Scientist: The target is L-2-amino-thiazoline-4-carboxylic acid hydrolase from Bacillota: MSITNEAKIKDPSTQAMRGLCAKRATTICYMIDEAKKLGLDDAFARKAIWQYGLDIGNEIKKQMKDPSDMVEFAEFFGIGFDKNIYEMQTVAADAEKLHIDFHYCPYVAQWLKMGRPVAELDRLCDIAMEGDRAIGACFEDFKFTLGKTIAQGNCVCEIRFDKVGK

The starting binder is a nanobody, numbered sequentially along its chain: QVQLVESGGGLVQPGGSLRLSCAASGSESPAILMGWYRQAPGEQRESVASMILGVDPVYADSVKGRFTISRDNAKNTVALQMNSLKPEDTAVYYCHALVYKGLLQAEYWGQGTQVTVSS

The two are predicted to dock like this:
Amino acid sequence: MSITNEAKIKDPSTQAMRGLCAKRATTICYMIDEAKKLGLDDAFARKAIWQYGLDIGNEIKKQMKDPSDMVEFAEFFGIGFDKNIYEMQTVAADAEKLHIDFHYCPYVAQWLKMGRPVAELDRLCDIAMEGDRAIGACFEDFKFTLGKTIAQGNCVCEIRFDKVGK
Amino acid sequence: QVQLVESGGGLVQPGGSLRLSCAASGSESPAILMGWYRQAPGEQRESVASMILGVDPVYADSVKGRFTISRDNAKNTVALQMNSLKPEDTAVYYCHALVYKGLLQAEYWGQGTQVTVSS
């Protein structure tokens, strides 16, 4: 299996911010490595990243006028400089859904640069995605689904928020 | 309310130098990222140089070796030293900052300062 993860946006500001992502990706890896030396699995990382995602999601929720409004949510998630960092492309955005494709992953880029085995990347990516899962969990009316990912060898990461029925 | 105030633009001959400066006021903490963009007439705005707090700068290929960005984090300022200027550097230069407001990022822009490189 090979991974395709080619950046198309290469401007200085985007590169600088991806450097911060790379530091986070590196630290996650090393913490998991140290836990393995102690005979532990990676559950601690999922729990920590989950709590981080809850903090972000609750801050978004506090700033929204109506926490059930998917159109308003789209003004907080996937805006600003994150669009450049992850090369986000909105696939669908309306009152019922926010579907975004991420065309670049700075975490995968860093893990490959560190020489991590390709077989490891799907699990590392899944662990990192606890953050987005937790953001979704802050909203009673939304459901987050992670589709295909770059770490699995796909062209994009499929980020999907859908309004739940009733 | 964060405000970015730019200075130092002007007219200069090819091969000349200019120094742009930008001060950020109203921020509770130093900006995470400060940098410069430029926009020529009819063109898209492009990032020229950027600097994360405490990290080495990043430059566009077109300006590497000629432009130097620096920050004074205590004064929350950023400067762009532009040497060996070329006519193609003619543009409005905008100061840019990313600041944390709680856990969320906020983006700010300066008003722009004109740089013209012409004989």

Where do they meet?

Colleague: At a mostly helical site. The nanobody's framework, CDR1 and CDR2 gather around target Pro12, Ser13, Ala16 and Met17, while CDR3 reaches target Ile56, Glu59 and Phe81. All structures and binding effects here are computed, not measured.

Scientist: In the first trial, will tyrosine in place of Leu33 and isoleucine in place of Val58 let the nanobody engage more strongly?

Colleague: No, far less strongly, by prediction. Leu33 in CDR1 rests against target Ser13 and Met17, and Val58 in CDR2 against target Pro12, Gln15 and Ala16. The variant has no reliable pose, and neither mutation can be blamed separately.

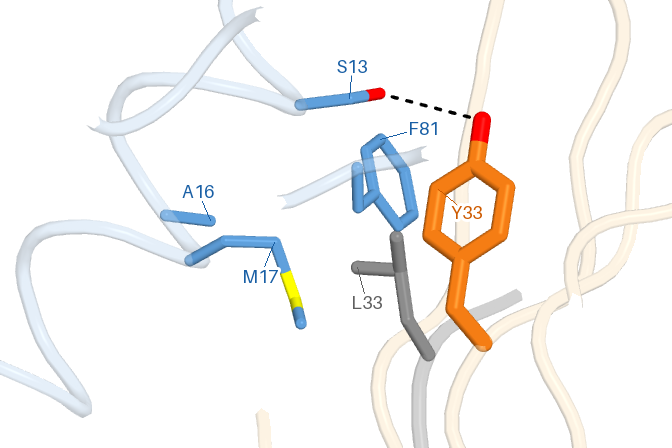
Tyrosine (orange) in place of Leu33 (gray), with target Ser13, Ala16, Met17 and Phe81 (blue). Only one of the repeated predictions is pictured each time, with dashes for its possible hydrogen bonds; the description keeps to bonds found in a majority of the models.

Scientist: Is the variant with phenylalanine in place of Leu103 going to bind worse?

Colleague: No, it is expected to bind about equally. Either CDR3 side chain lies against target Asp55 and Ile56, though a backbone hydrogen bond to target Glu59 disappears. The starting sequence remains the working design.

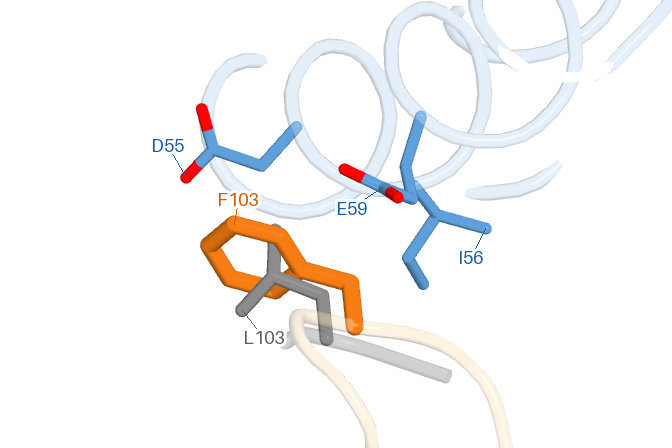
Phenylalanine in place of Leu103, with target Asp55, Ile56 and Glu59.

Scientist: What does threonine in place of Ile52 do to binding?

Colleague: Predicted binding becomes much stronger, and this becomes the working design. The CDR2 residue still touches target Ala16, Met17 and Leu20. Binder Val55 gains contact with target Lys23, while binder Ala60 leaves target Pro12. Perhaps the smaller side chain lets the loop settle better against the helix.

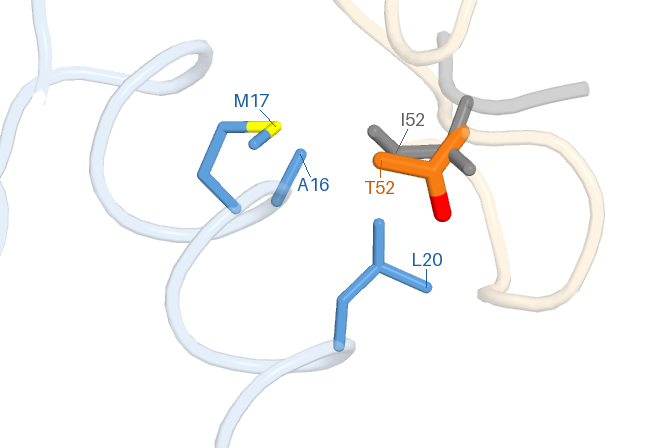
Threonine in place of Ile52, with target Ala16, Met17 and Leu20.

Scientist: Will phenylalanine in place of Leu33, isoleucine in place of Thr52, proline in place of Val55 and valine in place of Leu98 strengthen binding?

Colleague: No, modelled binding is far weaker. Binder positions 33, 52 and 98 all lose target Met17, the proline makes no lasting contact, and framework Ser47 loses a hydrogen bond to the backbone of target Ser13. Uncovering the hydrophobic methionine may contribute. The set is dropped.

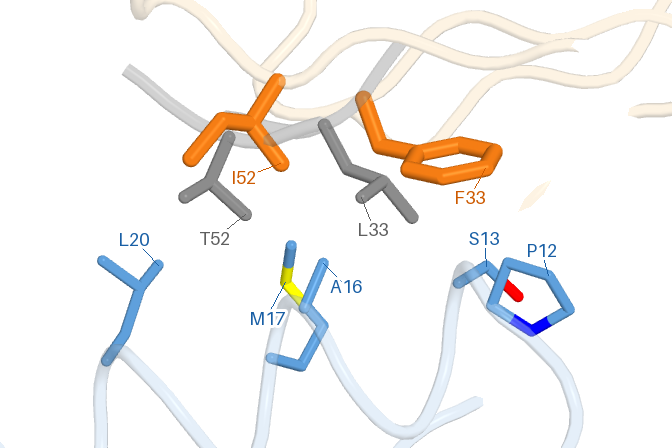
Phenylalanine in place of Leu33 and isoleucine in place of Thr52, with target Pro12, Ser13, Ala16 and Met17.

Scientist: Is glutamate in place of Leu33 going to make binding worse?

Colleague: Yes, far worse in the prediction, with no dependable pose. Leucine lies against target Ser13 and Met17, where a partly buried charge would probably be costly.

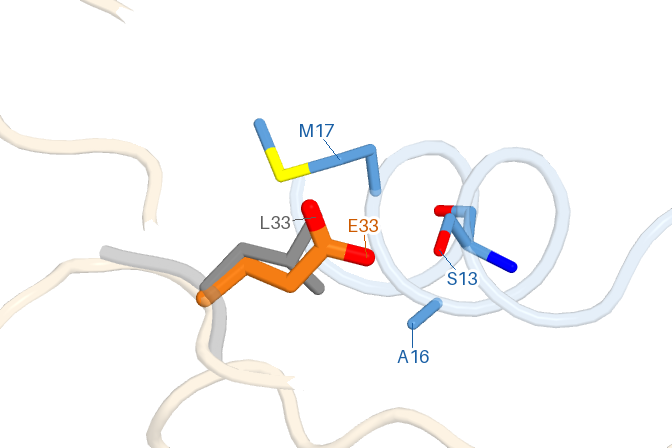
Glutamate in place of Leu33, overlaid on the earlier pose, with target Ser13, Ala16 and Met17.

Scientist: What consequence does lysine in place of Ala106 have?

Colleague: Essentially none for predicted binding, so alanine stays. Neither residue at this CDR3 position holds a steady contact with the target.

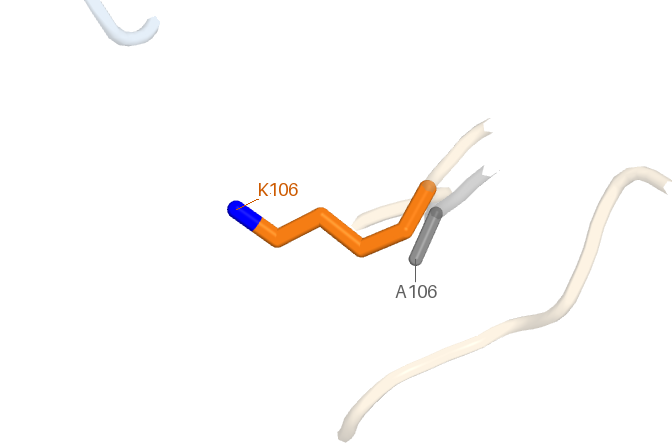
Lysine in place of Ala106, with no target residue close enough to draw.

Scientist: Will leucine in place of Val55 give a stronger hold?

Colleague: No, the computed hold is about the same, and valine stays. Both touch target Gly19, Leu20 and Lys23 from CDR2, so the extra carbon finds no new partner.

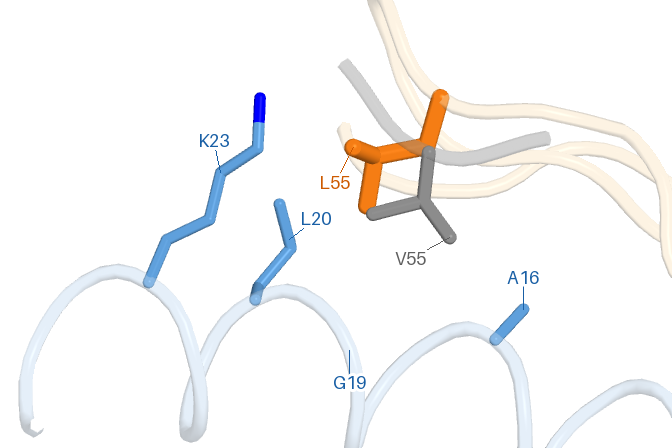
Leucine in place of Val55, with target Gly19, Leu20 and Lys23.

Scientist: Is the variant with valine in place of Tyr59 going to bind worse?

Colleague: No, about equally, as modelled. Either CDR2 residue only grazes target Pro12. Binder Ala60 regains contact with that proline, but the working design is unchanged.

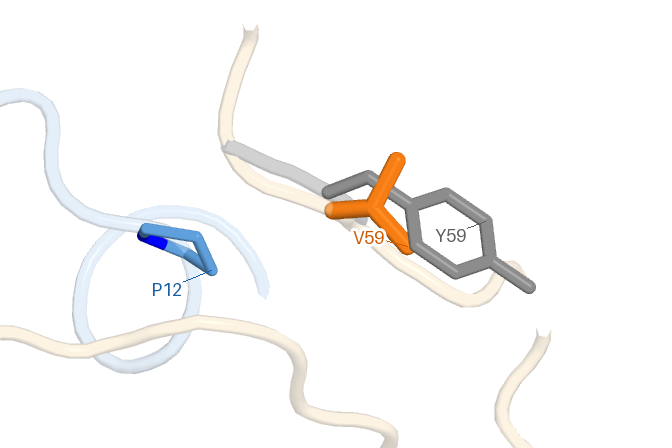
Valine in place of Tyr59, with target Pro12.

Scientist: How does lysine in place of Ser50 affect binding?

Colleague: It is predicted to become much weaker. This small CDR2 serine hydrogen-bonds to target Ser13. A long, charged side chain probably cannot fit there, and the variant cannot be placed with confidence.

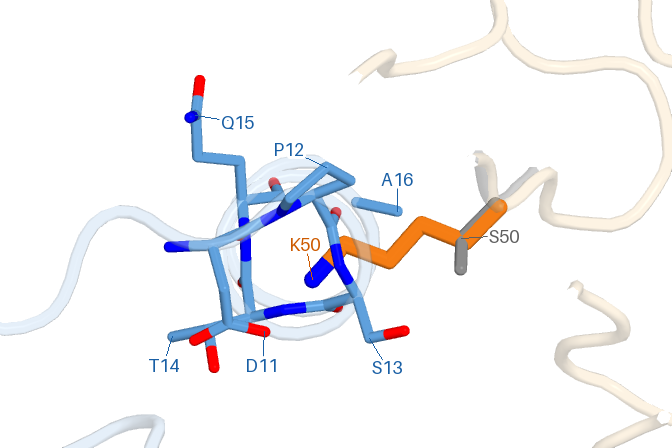
Lysine in place of Ser50, overlaid on the earlier pose, with target Asp11 through Ala16.

Scientist: Will arginine in place of Ser50, with glycine in place of Leu103, tighten binding?

Colleague: No, expected binding is far weaker, and the pose is uncertain. The mutations remove the hydroxyl that bonds to target Ser13 and the side chain against target Asp55 and Ile56. The preceding trial makes arginine a suspect, but glycine may contribute.

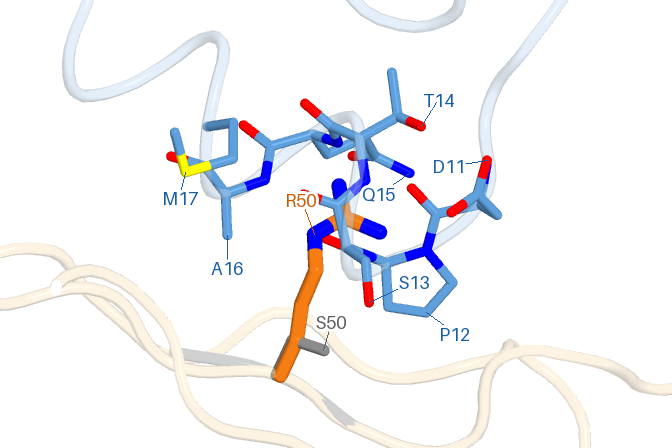
Arginine in place of Ser50, overlaid on the earlier pose, with target Asp11 through Met17.

Scientist: Take glutamate in place of Asp56, isoleucine in place of Leu98, asparagine in place of Gly102 and lysine in place of Ala106. Is that nanobody going to bind worse?

Colleague: No, it is predicted to bind better, and all four enter the working design. In CDR3, Ile98 keeps target Met17 and Phe81, Asn102 now meets target Glu59, and Lys106 brushes target Gln63. Binder Glu56 makes no steady contact. Binder Gln105 gains hydrogen bonds to target Asp82 and the backbone of target Phe81, while binder Leu33 loses target Ser13. The new polar contacts may help, but no single mutation can take the credit.

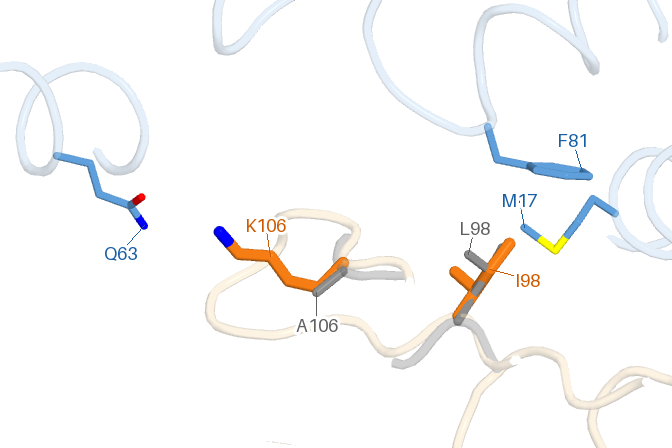
Isoleucine in place of Leu98 and lysine in place of Ala106, with target Met17, Gln63 and Phe81.

Scientist: What follows from glutamate in place of Lys101?

Colleague: Computed binding is about unchanged, so lysine stays. Neither CDR3 side chain steadily touches the target, which may be why reversing the charge matters little.

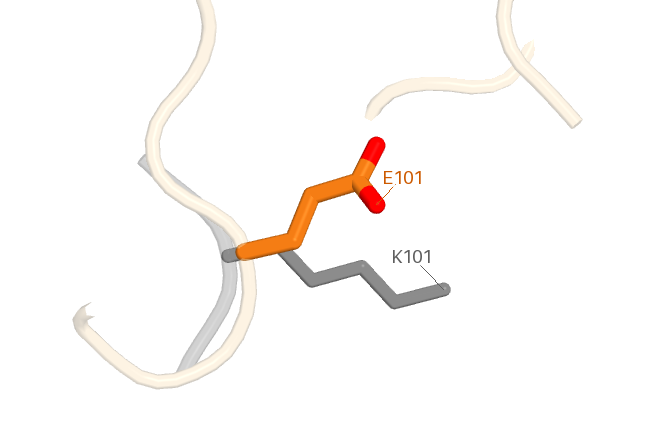
Glutamate in place of Lys101, with no target residue near enough to show.

Scientist: Will valine in place of Ile32 and phenylalanine in place of Leu33 let the binder engage more strongly?

Colleague: No, far less strongly, as predicted. In CDR1, position 32 keeps target Leu20, but position 33 trades target Met17 for Pro12, Ser13 and Ala16. Framework Tyr37 and Ser47 lose some of their contacts with target Ser13. The ring may disturb that cluster, though it is not tested alone.

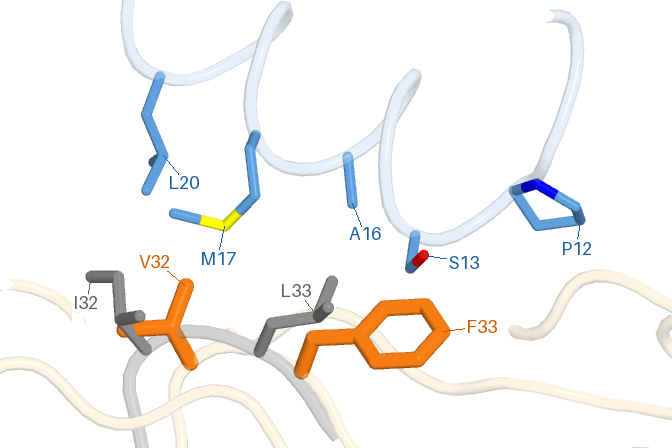
Valine in place of Ile32 and phenylalanine in place of Leu33, with target Pro12, Ser13, Met17 and Leu20.

Scientist: Is binding going to suffer with glutamate in place of Leu33, tyrosine in place of Ser50, glutamate in place of Ile98 and isoleucine in place of Asn102?

Colleague: Yes, the predicted loss is large, with no trustworthy pose. Charges replace hydrophobic partners of target Met17, a ring replaces the serine beside target Pro12 and Ser13, and target Glu59 loses a polar neighbour. Glutamate at position 33 is already damaging alone, so the others' effects are unclear.

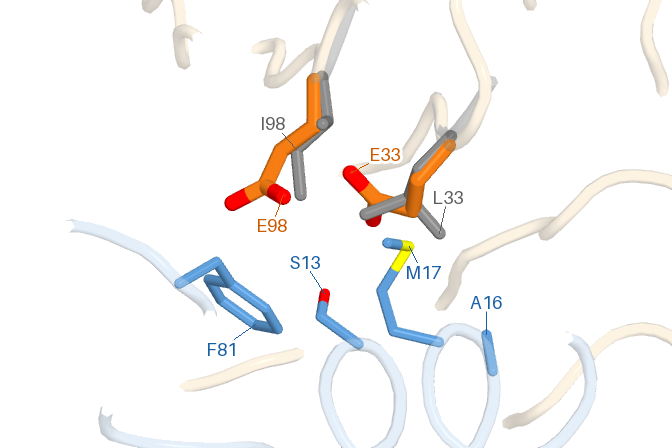
Glutamate in place of both Leu33 and Ile98, overlaid on the earlier pose, with target Ser13, Met17 and Phe81.

Scientist: What consequence do glycine in place of Val55 and glutamate in place of Tyr100 have?

Colleague: Modelled binding becomes stronger, and both join the working design. Glycine only skims target Lys23, which valine rests against, and CDR3 position 100 has no steady contact either way. Binder Ala60 and Glu107 gain target Pro12 and Phe81 respectively, while binder Gln105 loses its hydrogen bonds. These mixed changes do not clearly explain the gain.

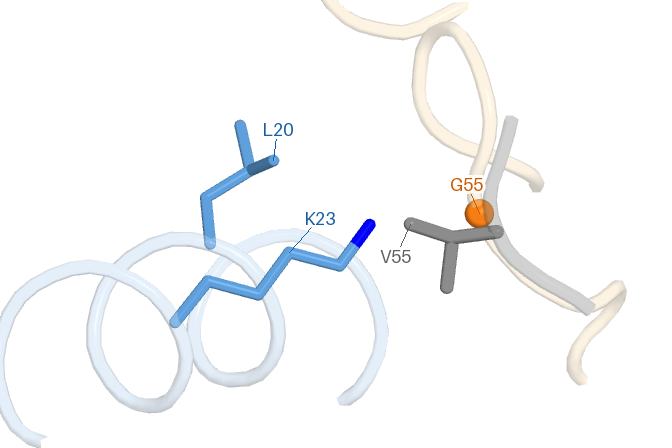
Glycine in place of Val55, with target Leu20 and Lys23.

Scientist: Will threonine in place of Leu104 strengthen binding?

Colleague: No, it is predicted to weaken it, so leucine stays. This CDR3 leucine lies against target Glu59 and Ile60, whereas threonine only grazes target Glu59 and Gln63. Binder Ser50 and Ala60 also lose target Pro12, and binder His96 loses target Phe81. Threonine is probably too short and polar here.

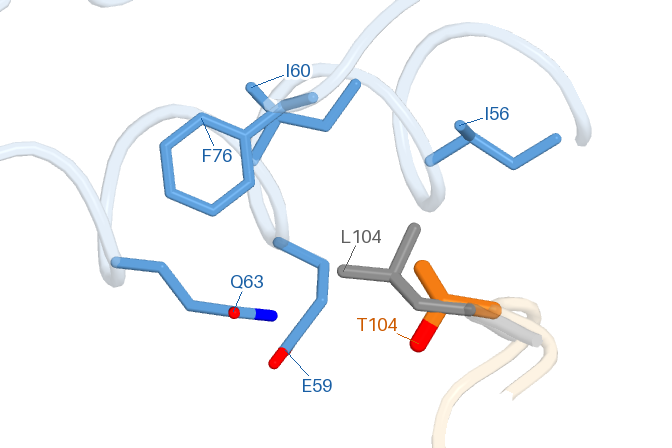
Threonine in place of Leu104, with target Glu59, Ile60 and Gln63.

Scientist: Which design is best overall?

Colleague: This one, with a confidently modelled interface and far better predicted binding than the start: QVQLVESGGGLVQPGGSLRLSCAASGSESPAILMGWYRQAPGEQRESVASMTLGGEPVYADSVKGRFTISRDNAKNTVALQMNSLKPEDTAVYYCHAIVEKNLLQKEYWGQGTQVTVSS

It carries Thr52, Gly55, Glu56, Ile98, Glu100, Asn102 and Lys106.

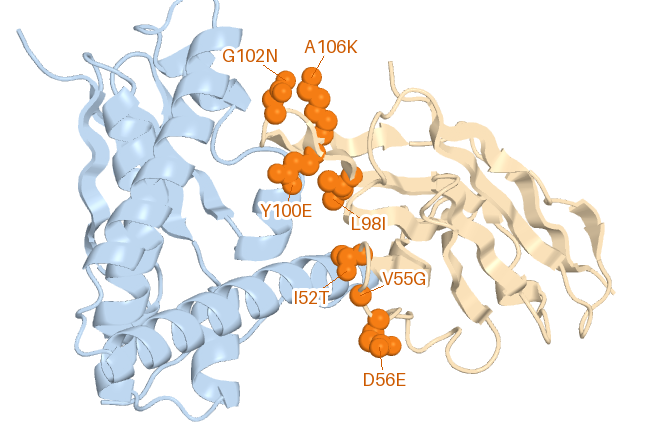
The final complex, with the target pale blue, the binder pale orange and side chains that differ from the start as orange spheres.

Scientist: What does this target want from a binder?

Colleague: The predictions favor hydroxyl groups around target Ser13, supplied by binder Tyr37, Ser47 and Ser50, and aliphatic side chains on target Met17, supplied by binder Leu33 and Ile98. They prefer threonine to isoleucine at binder position 52, the only gain traced to one mutation. In CDR3, they favor leucine at 104 against target Ile60 and accept leucine or phenylalanine at 103 against target Ile56. The single mutations at binder positions 55, 59, 101 and 106 matter little. They disfavor a negative charge at 33, a long basic residue at 50 and a short polar one at 104. Aromatic rings at 33 also look unsuitable, though that evidence comes only from combined mutations.